Candidate nanobodies against a HicA-family toxin

The target was a bacterial addiction module toxin of the HicA family, possibly one domain of a longer protein. HicA proteins are the small toxin halves of toxin-antitoxin pairs. The binder was a nanobody of 124 residues. Every gain or loss in binding described here comes from a computed score of the interface, and the structures are models too; nothing was measured at the bench.

Target sequence: MASRGLVFIEVRSFRGNHRLYLKETGDCIATFVNPREAFRTAVVVDRAMHWVWKKRRKEKPDGAASTSTGS
Starting nanobody: QVQLVESGGGLVQAGGSLRLSCAASRRTDGFLFMAWFRQAPGKEREFVAKIFLLLDTTTYGDSVKGRFTISRDKGKNTVYLQMDSLKPEDTAVYYCAASSNPYARGSEEDYDYWGQGTQVTVSS

The two are predicted to dock like this:
Amino acid sequence: MASRGLVFIEVRSFRGNHRLYLKETGDCIATFVNPREAFRTAVVVDRAMHWVWKKRRKEKPDGAASTSTGS
Amino acid sequence: QVQLVESGGGLVQAGGSLRLSCAASRRTDGFLFMAWFRQAPGKEREFVAKIFLLLDTTTYGDSVKGRFTISRDKGKNTVYLQMDSLKPEDTAVYYCAASSNPYARGSEEDYDYWGQGTQVTVSS
């Protein structure tokens, strides 16, 4: 139901514990007792991971050498 | 760009402790993970520990779990490796690494930036 919008994070809930996992590795990265906090954190972290991934994966900063040092 | 500089290596007796530091020359907000790897003579580079920078969640290689602790100081862009109960088989060059790969694991190909390494020697 709720995992459709998340790219990197899966939330698993069992008897009052709500855990965040990295989808591909299965690593548990956080545990919450409050389900709202768990889902809010999952969304925030997923967005941050997406921004970092998109920015760094496409082009390396050192590959875009500045030409403004000019002569 | 980003330079990673390891320090704190040296010679220590078995059963002893050592703390390594990895200082990043610039802010680390463009990374998702920082990690320690090690390489003993004649062996491939081995994963030691990583920290997920968004939540400070830590993961360890099986051979060091329970003895080593990775941590960081956000104010100084520095990652640490506390090594306790050291064994002769922990002798290696230790490398700091950083990655923006959300799926970074224990494979060196997942890491974009590397330090020069610091030698740790554990004598019996």
């Amino acid at each position: 139901m709720a995992s459709r919008g998340l790219v990197f994070i899966e939330v698993r809930s069992f008897r009052g514990n709500h855990r965040l996992y990295l989808k591909e590795t299965g690593d548990c990265i956080a545990t919450f007792v409050n389900p709202r906090e768990a889902f809010r954190t999952a969304v925030v972290v997923d967005r941050a991971m997406h921004w970092v991934w998109k920015k760094r994966r496409k082009e390396k900063p050192d590959g875009a050498a500045s030409t403004s040092t000019g002569s | 760009q980003v330079q990673l500089v390891e320090s704190g290596g040296g010679l220590v007796q078995a059963g002893g402790s050592l703390r390594l530091s990895c200082a990043a020359s610039r802010r680390t907000d463009g990374f998702l993970f920082m990690a320690w790897f090690r390489q003993a003579p004649g062996k491939e580079r081995e994963f030691v520990a990583k920290i997920f920078l968004l939540l400070d969640t830590t993961t360890y290689g099986d051979s060091v779990k329970g003895r080593f602790t990775i941590s960081r100081d956000k104010g100084k862009n520095t990652v640490y490796l506390q090594m306790d109960s050291l064994k002769p088989e922990d002798t290696a060059v230790y490398y700091c690494a950083a990655s923006s790969n959300p799926y970074a694991r224990g494979s060196e190909e997942d890491y974009d930036y590397w330090g020069q390494g610091t030698q740790v020697t554990v004598s019996s």

Residues were numbered sequentially along each chain, not by an antibody scheme. The site posed a mixed chemical problem. Its middle was greasy, with the target's Leu22, Ile29, Val45, Met49, Val52 and Trp53, while its edges carried charge of both signs: Glu24 and Asp27 on one side, Arg56, Glu59 and Lys60 on the other. A binder had to fill the first without neglecting the second. In the starting model, CDR1 and CDR2 covered most of the greasy middle, the binder's Lys50 formed a salt bridge with the target's Asp27, and CDR3 reached Phe8, Glu24, Thr25, Trp53 and Arg56.

The first candidate carried Y113N, near the end of CDR3. The binder's Tyr113 had no steady contact with the target. With Y113N in place, the binder was predicted to bind the target about the same, and the mutation was not kept. Asn113 made no steady contact either, so a change in side chain there had little to act on.

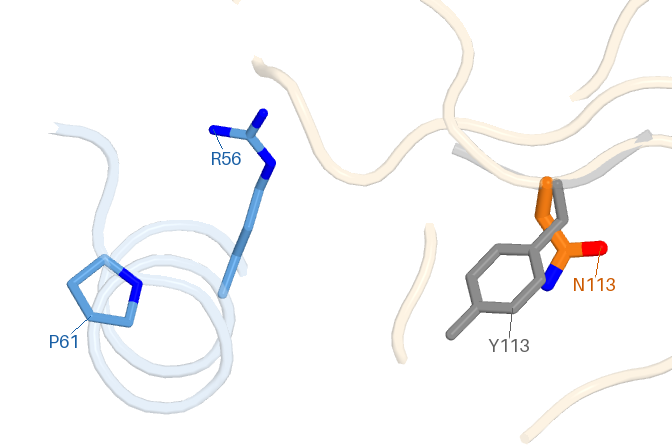
Y113N near the target's Arg56 and Pro61, with the old side chain in gray, the new one in orange and the target's residues in blue. In every panel, a dashed line is a polar contact in that particular model; the text goes by what most predictions agree on, which may be fewer bonds.

The next candidate, L55F, changed CDR2, where the binder's Leu55 lay against the target's Ile29 and Val45. With L55F introduced, the predicted affinity fell, so Leu55 stayed. In the model Phe55 sat against the target's Ala30 and Thr41 instead. The larger ring probably did not fit the space that leucine had filled.

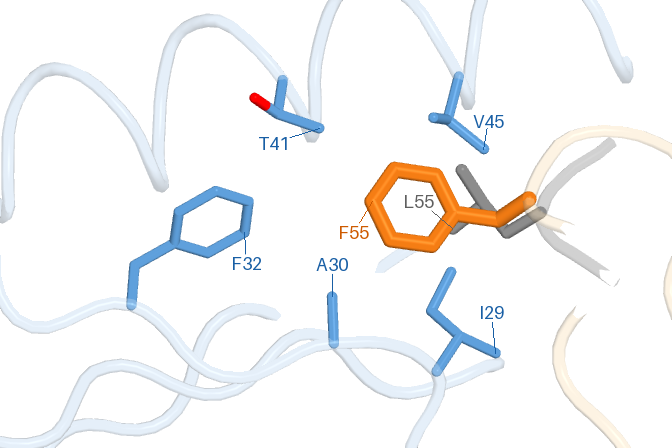
L55F in CDR2, drawn with the target's Ile29, Ala30, Phe32, Thr41 and Val45.

L55F was then paired with L32G in CDR1. The binder's Leu32 rested on the target's Met49 and Val52, and Leu55 on Ile29 and Val45. With both mutations, this binder was predicted to grip the target far worse, and neither was kept. No reliable placement emerged for the new residues. The drop was larger than for L55F alone, which suggests that L32G added to the harm; glycine has no side chain to cover Met49 and Val52.

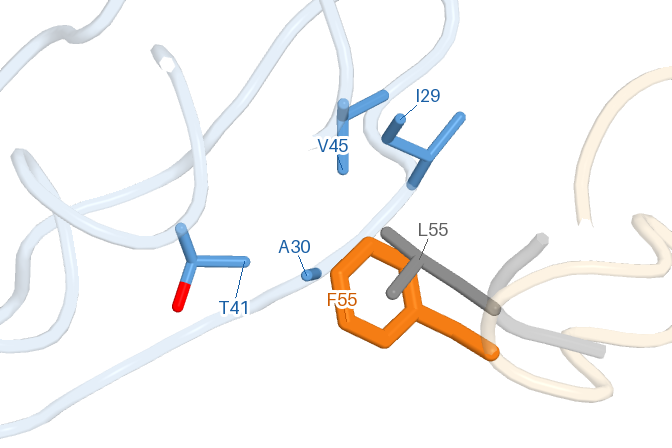
L55F from the candidate that also carried L32G, with the target's Ile29, Ala30, Thr41 and Val45.

L32Y tested the same CDR1 position with a larger, aromatic residue in place of the leucine that touched the target's Met49 and Val52. L32Y was expected to leave binding about as it was, and the best design so far did not change. Tyr32 kept both contacts and added an H-bond to the backbone of Met49. The pose shifted, however: the binder's Asp29 gained a salt bridge with the target's Lys55, while the binder's Tyr103 gained Thr25 and lost Phe8. These gains and losses may have offset one another.

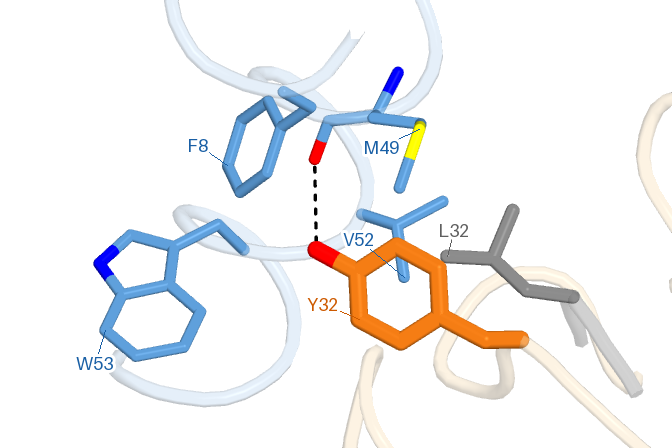
L32Y in CDR1, with the target's Phe8, Met49, Val52 and Trp53.

L54W came next, in CDR2, where the binder's Leu54 touched the target's Ala48. With L54W in place, the binder was predicted to bind the target worse, and Leu54 was retained. Trp54 still met Ala48, so the contacts do not explain the loss. The much greater bulk of tryptophan may have been a burden beside so small a residue.

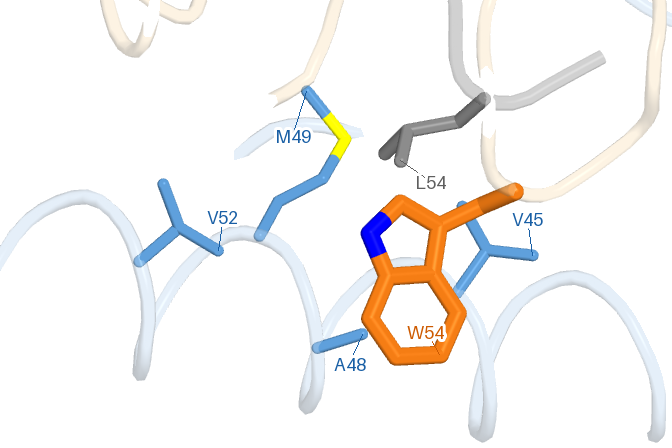
L54W in CDR2, with the target's Val45, Ala48, Met49 and Val52.

Y113H returned to the end of CDR3, where the binder's Tyr113 still lacked a steady partner. With Y113H introduced, the predicted affinity held roughly steady, and the mutation was set aside. His113 found no steady contact either, in keeping with a position that did little in this design.

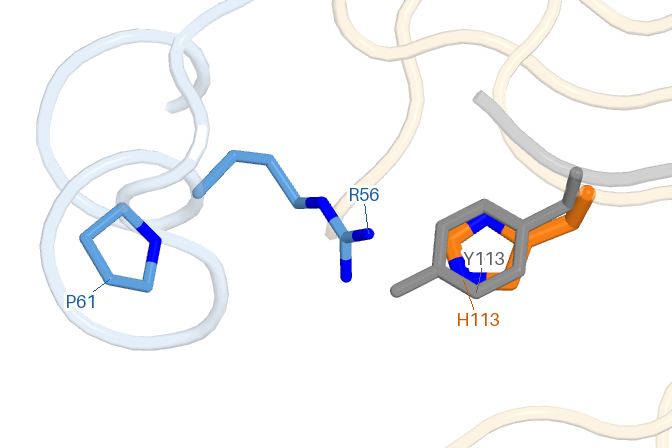
Y113H in CDR3, near the target's Arg56 and Pro61.

S100T altered CDR3 where the binder's Ser100 lay against the target's Arg56. With S100T, this binder was predicted to grip the target better, and Thr100 was carried forward. Thr100 formed an H-bond to Arg56. Nearby, the binder's Asn101 also met Arg56, Tyr103 reached Trp53, and Arg105 formed a salt bridge with Glu24. The gain probably reflected this fuller set of CDR3 contacts rather than the new H-bond alone.

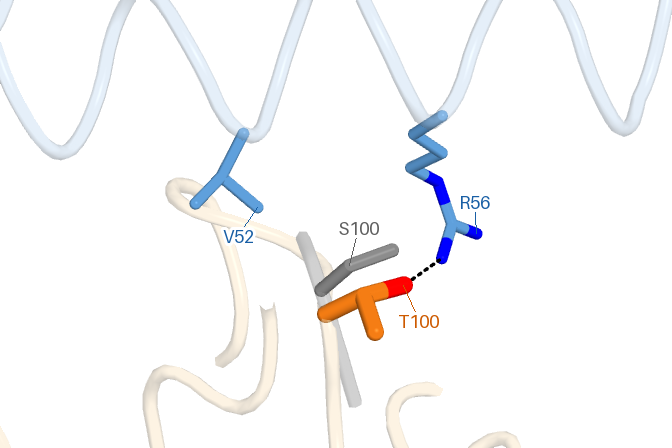
S100T in CDR3, with the target's Val52 and Arg56.

Two aromatic residues were replaced together in F33N and Y103N. The binder's Phe33, in CDR1, covered the target's Leu22; its Tyr103, in CDR3, touched Phe8, Glu24 and Trp53. The pair was expected to weaken binding greatly, and neither mutation was kept. The model gave no trustworthy position for either asparagine. Small polar side chains are poor replacements for aromatic rings on greasy surfaces, but this candidate could not show which change cost more.

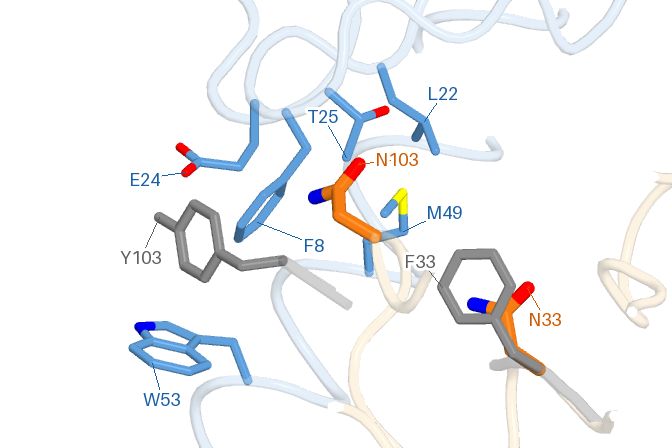
F33N and Y103N, the variant laid onto the earlier design's pose, with the target's Phe8, Leu22, Glu24, Thr25, Met49 and Trp53.

L32H again replaced the CDR1 leucine that lay on the target's Met49 and Val52. With L32H in place, the binder was predicted to bind the target far worse, and Leu32 stayed. The placement of His32 was not reliable enough to read contacts from. Histidine is more polar than leucine, and probably suited this greasy patch poorly; Tyr32, tolerated earlier, had kept contact with both target residues.

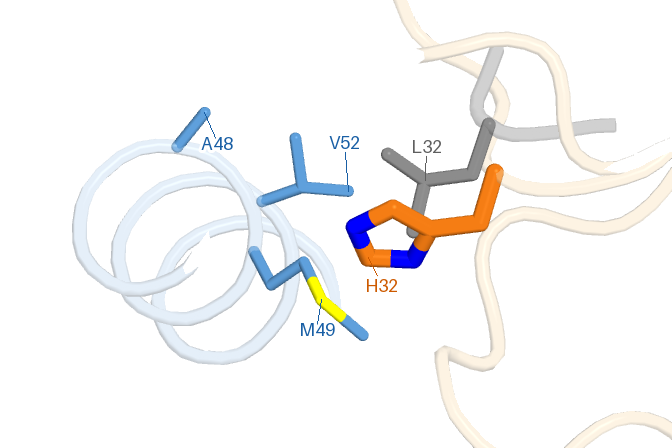
L32H in CDR1, with the target's Ala48, Met49 and Val52.

T100D put a negative charge in CDR3 where the binder's Thr100 had an H-bond to the target's Arg56. With T100D introduced, the predicted affinity rose, and Asp100 joined the best design so far. Asp100 formed salt bridges with Arg56 and Lys60, although it also lay close to Glu59, which has the same charge. Attraction to the two basic residues probably outweighed that repulsion.

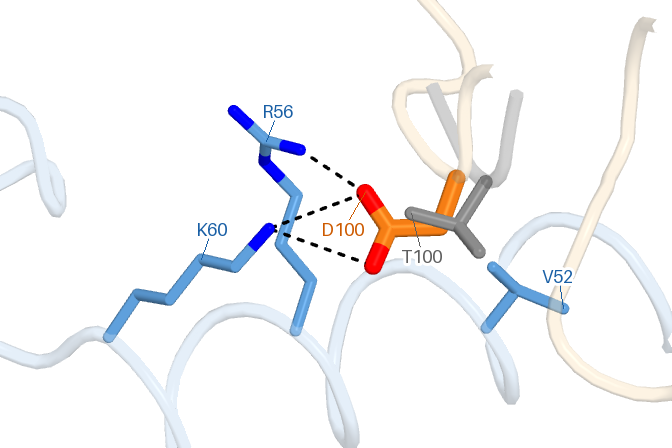
T100D in CDR3, with the target's Val52, Arg56 and Lys60.

N101E placed a second acid beside Asp100, replacing the binder's Asn101, which touched the target's Arg56. With N101E, this binder was predicted to grip the target worse, and Asn101 was kept. Glu101 did form a salt bridge with Arg56, and the binder's Tyr103 gained Leu22 and Thr25. But the binder's Phe33 and Phe52 both lost Leu22, and Pro102 lost Met49. The new charge pair probably did not repay those lost greasy contacts.

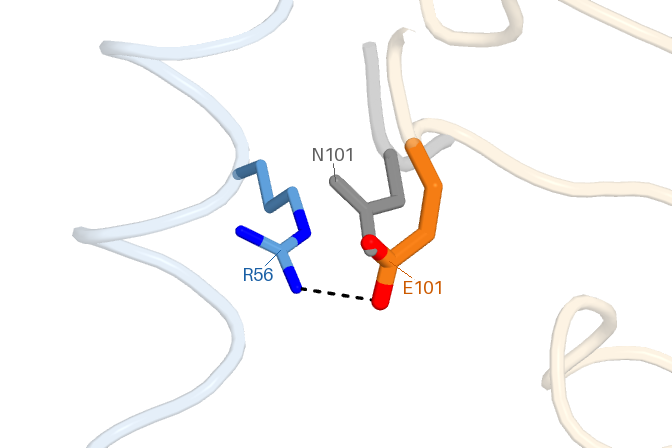
N101E in CDR3, with the target's Arg56.

F52L and Y103H were tried together. The binder's Phe52, in CDR2, spanned the target's Leu22, Ile29, Val45 and Met49, while Tyr103 touched Phe8, Glu24 and Trp53. The pair was expected to weaken binding greatly, and both original residues stayed. Leu52 held only Ile29, and His103 lost Trp53. The binder's Arg105 also lost its H-bond to the backbone of Glu24, though Leu54 gained Met49. The smaller side chains probably covered too little greasy surface; their separate costs remained unknown.

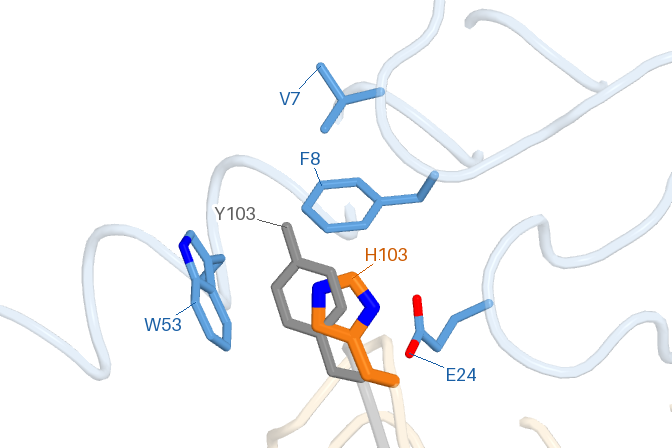
Y103H from the candidate that also carried F52L, with the target's Val7, Phe8, Glu24 and Trp53.

G106Y and Y111F came as another CDR3 pair. Neither the binder's Gly106 nor its Tyr111 had a steady contact with the target. With both in place, the binder was predicted to bind the target better, and both were carried forward. Tyr106 lay against Thr25 and formed an H-bond to Asp27, while Phe111 still had no steady contact. The new contacts make G106Y the likelier source of the gain, but neither mutation was tested alone.

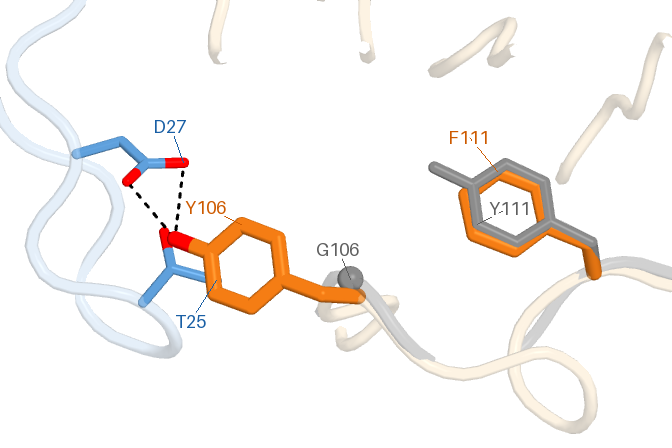
G106Y and Y111F in CDR3, with the target's Thr25 and Asp27.

F33I changed the CDR1 phenylalanine that covered the target's Leu22. With F33I introduced, the predicted affinity fell sharply, and Phe33 was retained. Ile33 made no steady contact with the target. Isoleucine is greasy too, but smaller and without a ring, and it probably could not cover Leu22 as phenylalanine did.

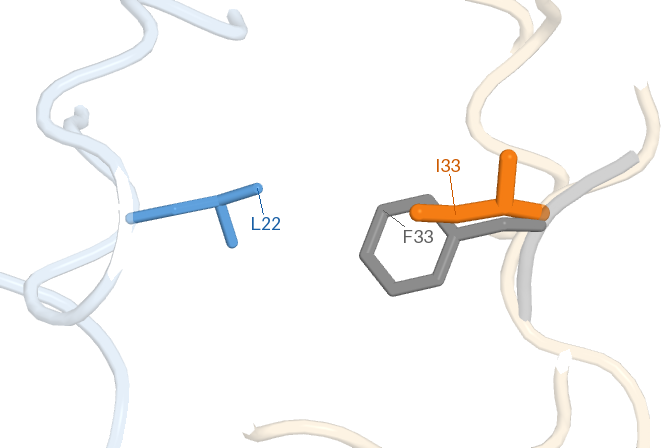
F33I in CDR1, with the target's Leu22.

L32F and D100S were combined next. The binder's Leu32 lay on the target's Met49 and Val52; Asp100 held a salt bridge with Arg56, near the like-charged Glu59. With both, this binder was predicted to grip the target far worse, and neither was kept. Neither new residue had a dependable placement. Losing the negative charge beside Arg56 was a likely cost, but the share due to L32F could not be separated.

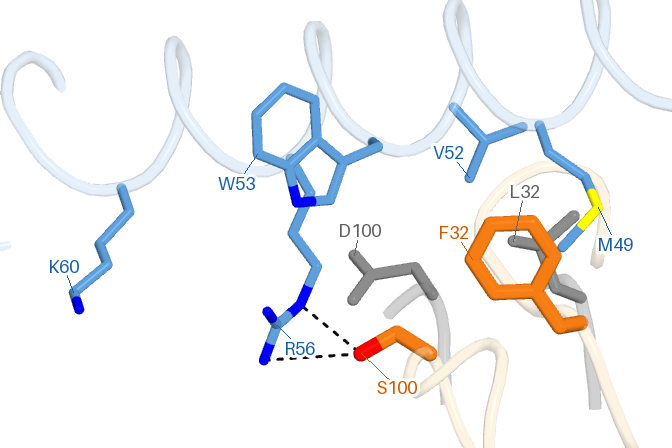
L32F and D100S, with the target's Met49, Val52, Trp53, Arg56 and Lys60.

A104H enlarged a small CDR3 residue, the binder's Ala104, which made only slight contact with the target's Thr25. A104H was expected to weaken binding, and Ala104 stayed. His104 made slight contact with Glu24 and Thr25, and the binder's Tyr113 gained an H-bond to Lys60, while Arg105 no longer lay against Thr25. These mixed changes do not clearly explain the loss.

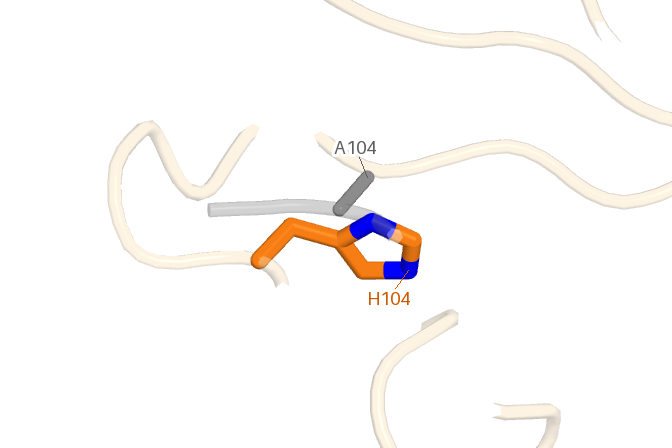
A104H in CDR3, where no target residue was close enough to be drawn.

D100E and Y113R were introduced together. The binder's Asp100 had its salt bridge with the target's Arg56, and Tyr113 now made slight contact with Lys60. With both in place, the binder was predicted to bind the target far worse, and both were dropped. Glu100 kept the salt bridge, Arg113 made no steady contact, and the binder's Asn101 lost Arg56. A positive charge added near Arg56 and Lys60 may have been unfavorable, but the pair leaves the blame undivided.

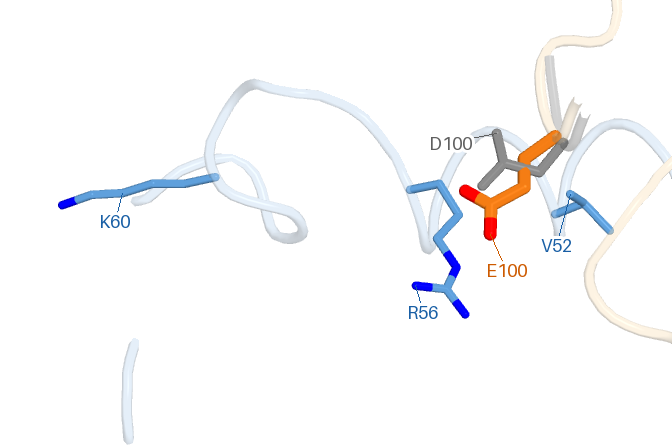
D100E from the candidate that also carried Y113R, with the target's Val52, Arg56 and Lys60.

D100S tested the loss of that acid by itself, replacing the residue that formed the salt bridge with the target's Arg56. With D100S introduced, the predicted affinity fell, and Asp100 stayed. Ser100 still touched Arg56 and formed an H-bond to it, but the binder's Asn101 lost Arg56 and Pro102 lost Met49. An uncharged H-bond was probably a weaker substitute for the salt bridge. The fall was smaller than when L32F accompanied D100S, so L32F probably added a cost of its own.

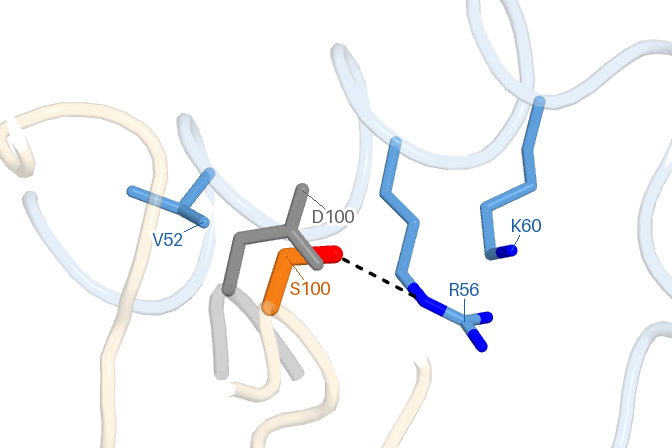
D100S in CDR3, with the target's Val52, Arg56 and Lys60.

G30S and D100Y were paired across CDR1 and CDR3. The binder's Gly30 made slight contact with the target's Val52, and Asp100 held its salt bridge with Arg56. With both, this binder was predicted to grip the target far worse, and neither was kept. Ser30 still grazed Val52. Tyr100 lay against Arg56 without a salt bridge, and the binder's Asn101 lost its contact there. The missing negative charge was a likely part of the loss, though G30S was never tested separately.

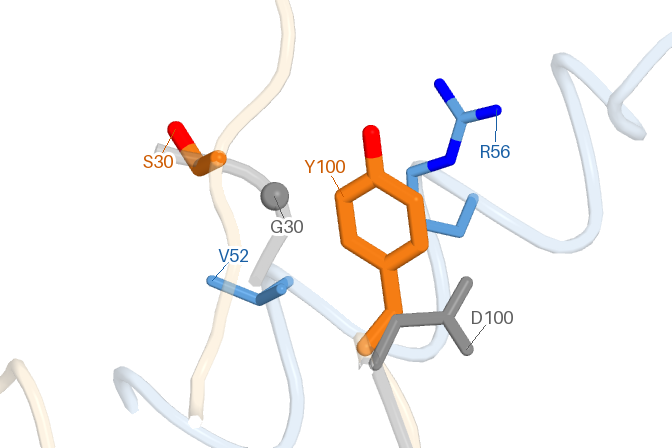
D100Y and G30S, the old binder laid onto the new pose, with the target's Val52 and Arg56.

The overall best was therefore the candidate with G106Y and Y111F, built on Asp100. It differed from the starting nanobody at positions 100, 106 and 111, and its predicted binding was far better.

Final nanobody: QVQLVESGGGLVQAGGSLRLSCAASRRTDGFLFMAWFRQAPGKEREFVAKIFLLLDTTTYGDSVKGRFTISRDKGKNTVYLQMDSLKPEDTAVYYCAASDNPYARYSEEDFDYWGQGTQVTVSS

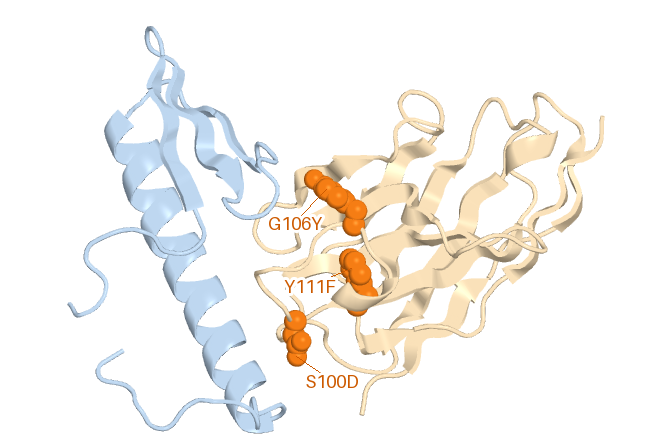
The whole final complex, with the target in pale blue, the binder in pale orange and the side chains that differ from the start as orange spheres.

For this target, the predictions favor a binder that fills the greasy middle and answers the charges at its edges. In CDR1, position 33 favored phenylalanine over isoleucine against the target's Leu22. Position 32 favored leucine on Met49 and Val52, with tyrosine about equal and histidine much worse. In CDR2, leucine was favored over phenylalanine at 55 and over tryptophan at 54. Phe52 and, in CDR3, Tyr103 made broad contacts and are best kept, though each was replaced only alongside another residue. At position 100, aspartate was favored facing Arg56: threonine improved on serine, aspartate improved on threonine, and going back to serine cost binding. Glutamate there remains unresolved, because it was tried only with Y113R. More acid was not always better, since N101E weakened the prediction. Tyrosine at 106, reaching Thr25 and Asp27, looks useful, but its gain came together with Y111F. What to avoid is trading greasy contacts for polar side chains, forcing bulk into CDR2, or removing the negative charge that faces Arg56.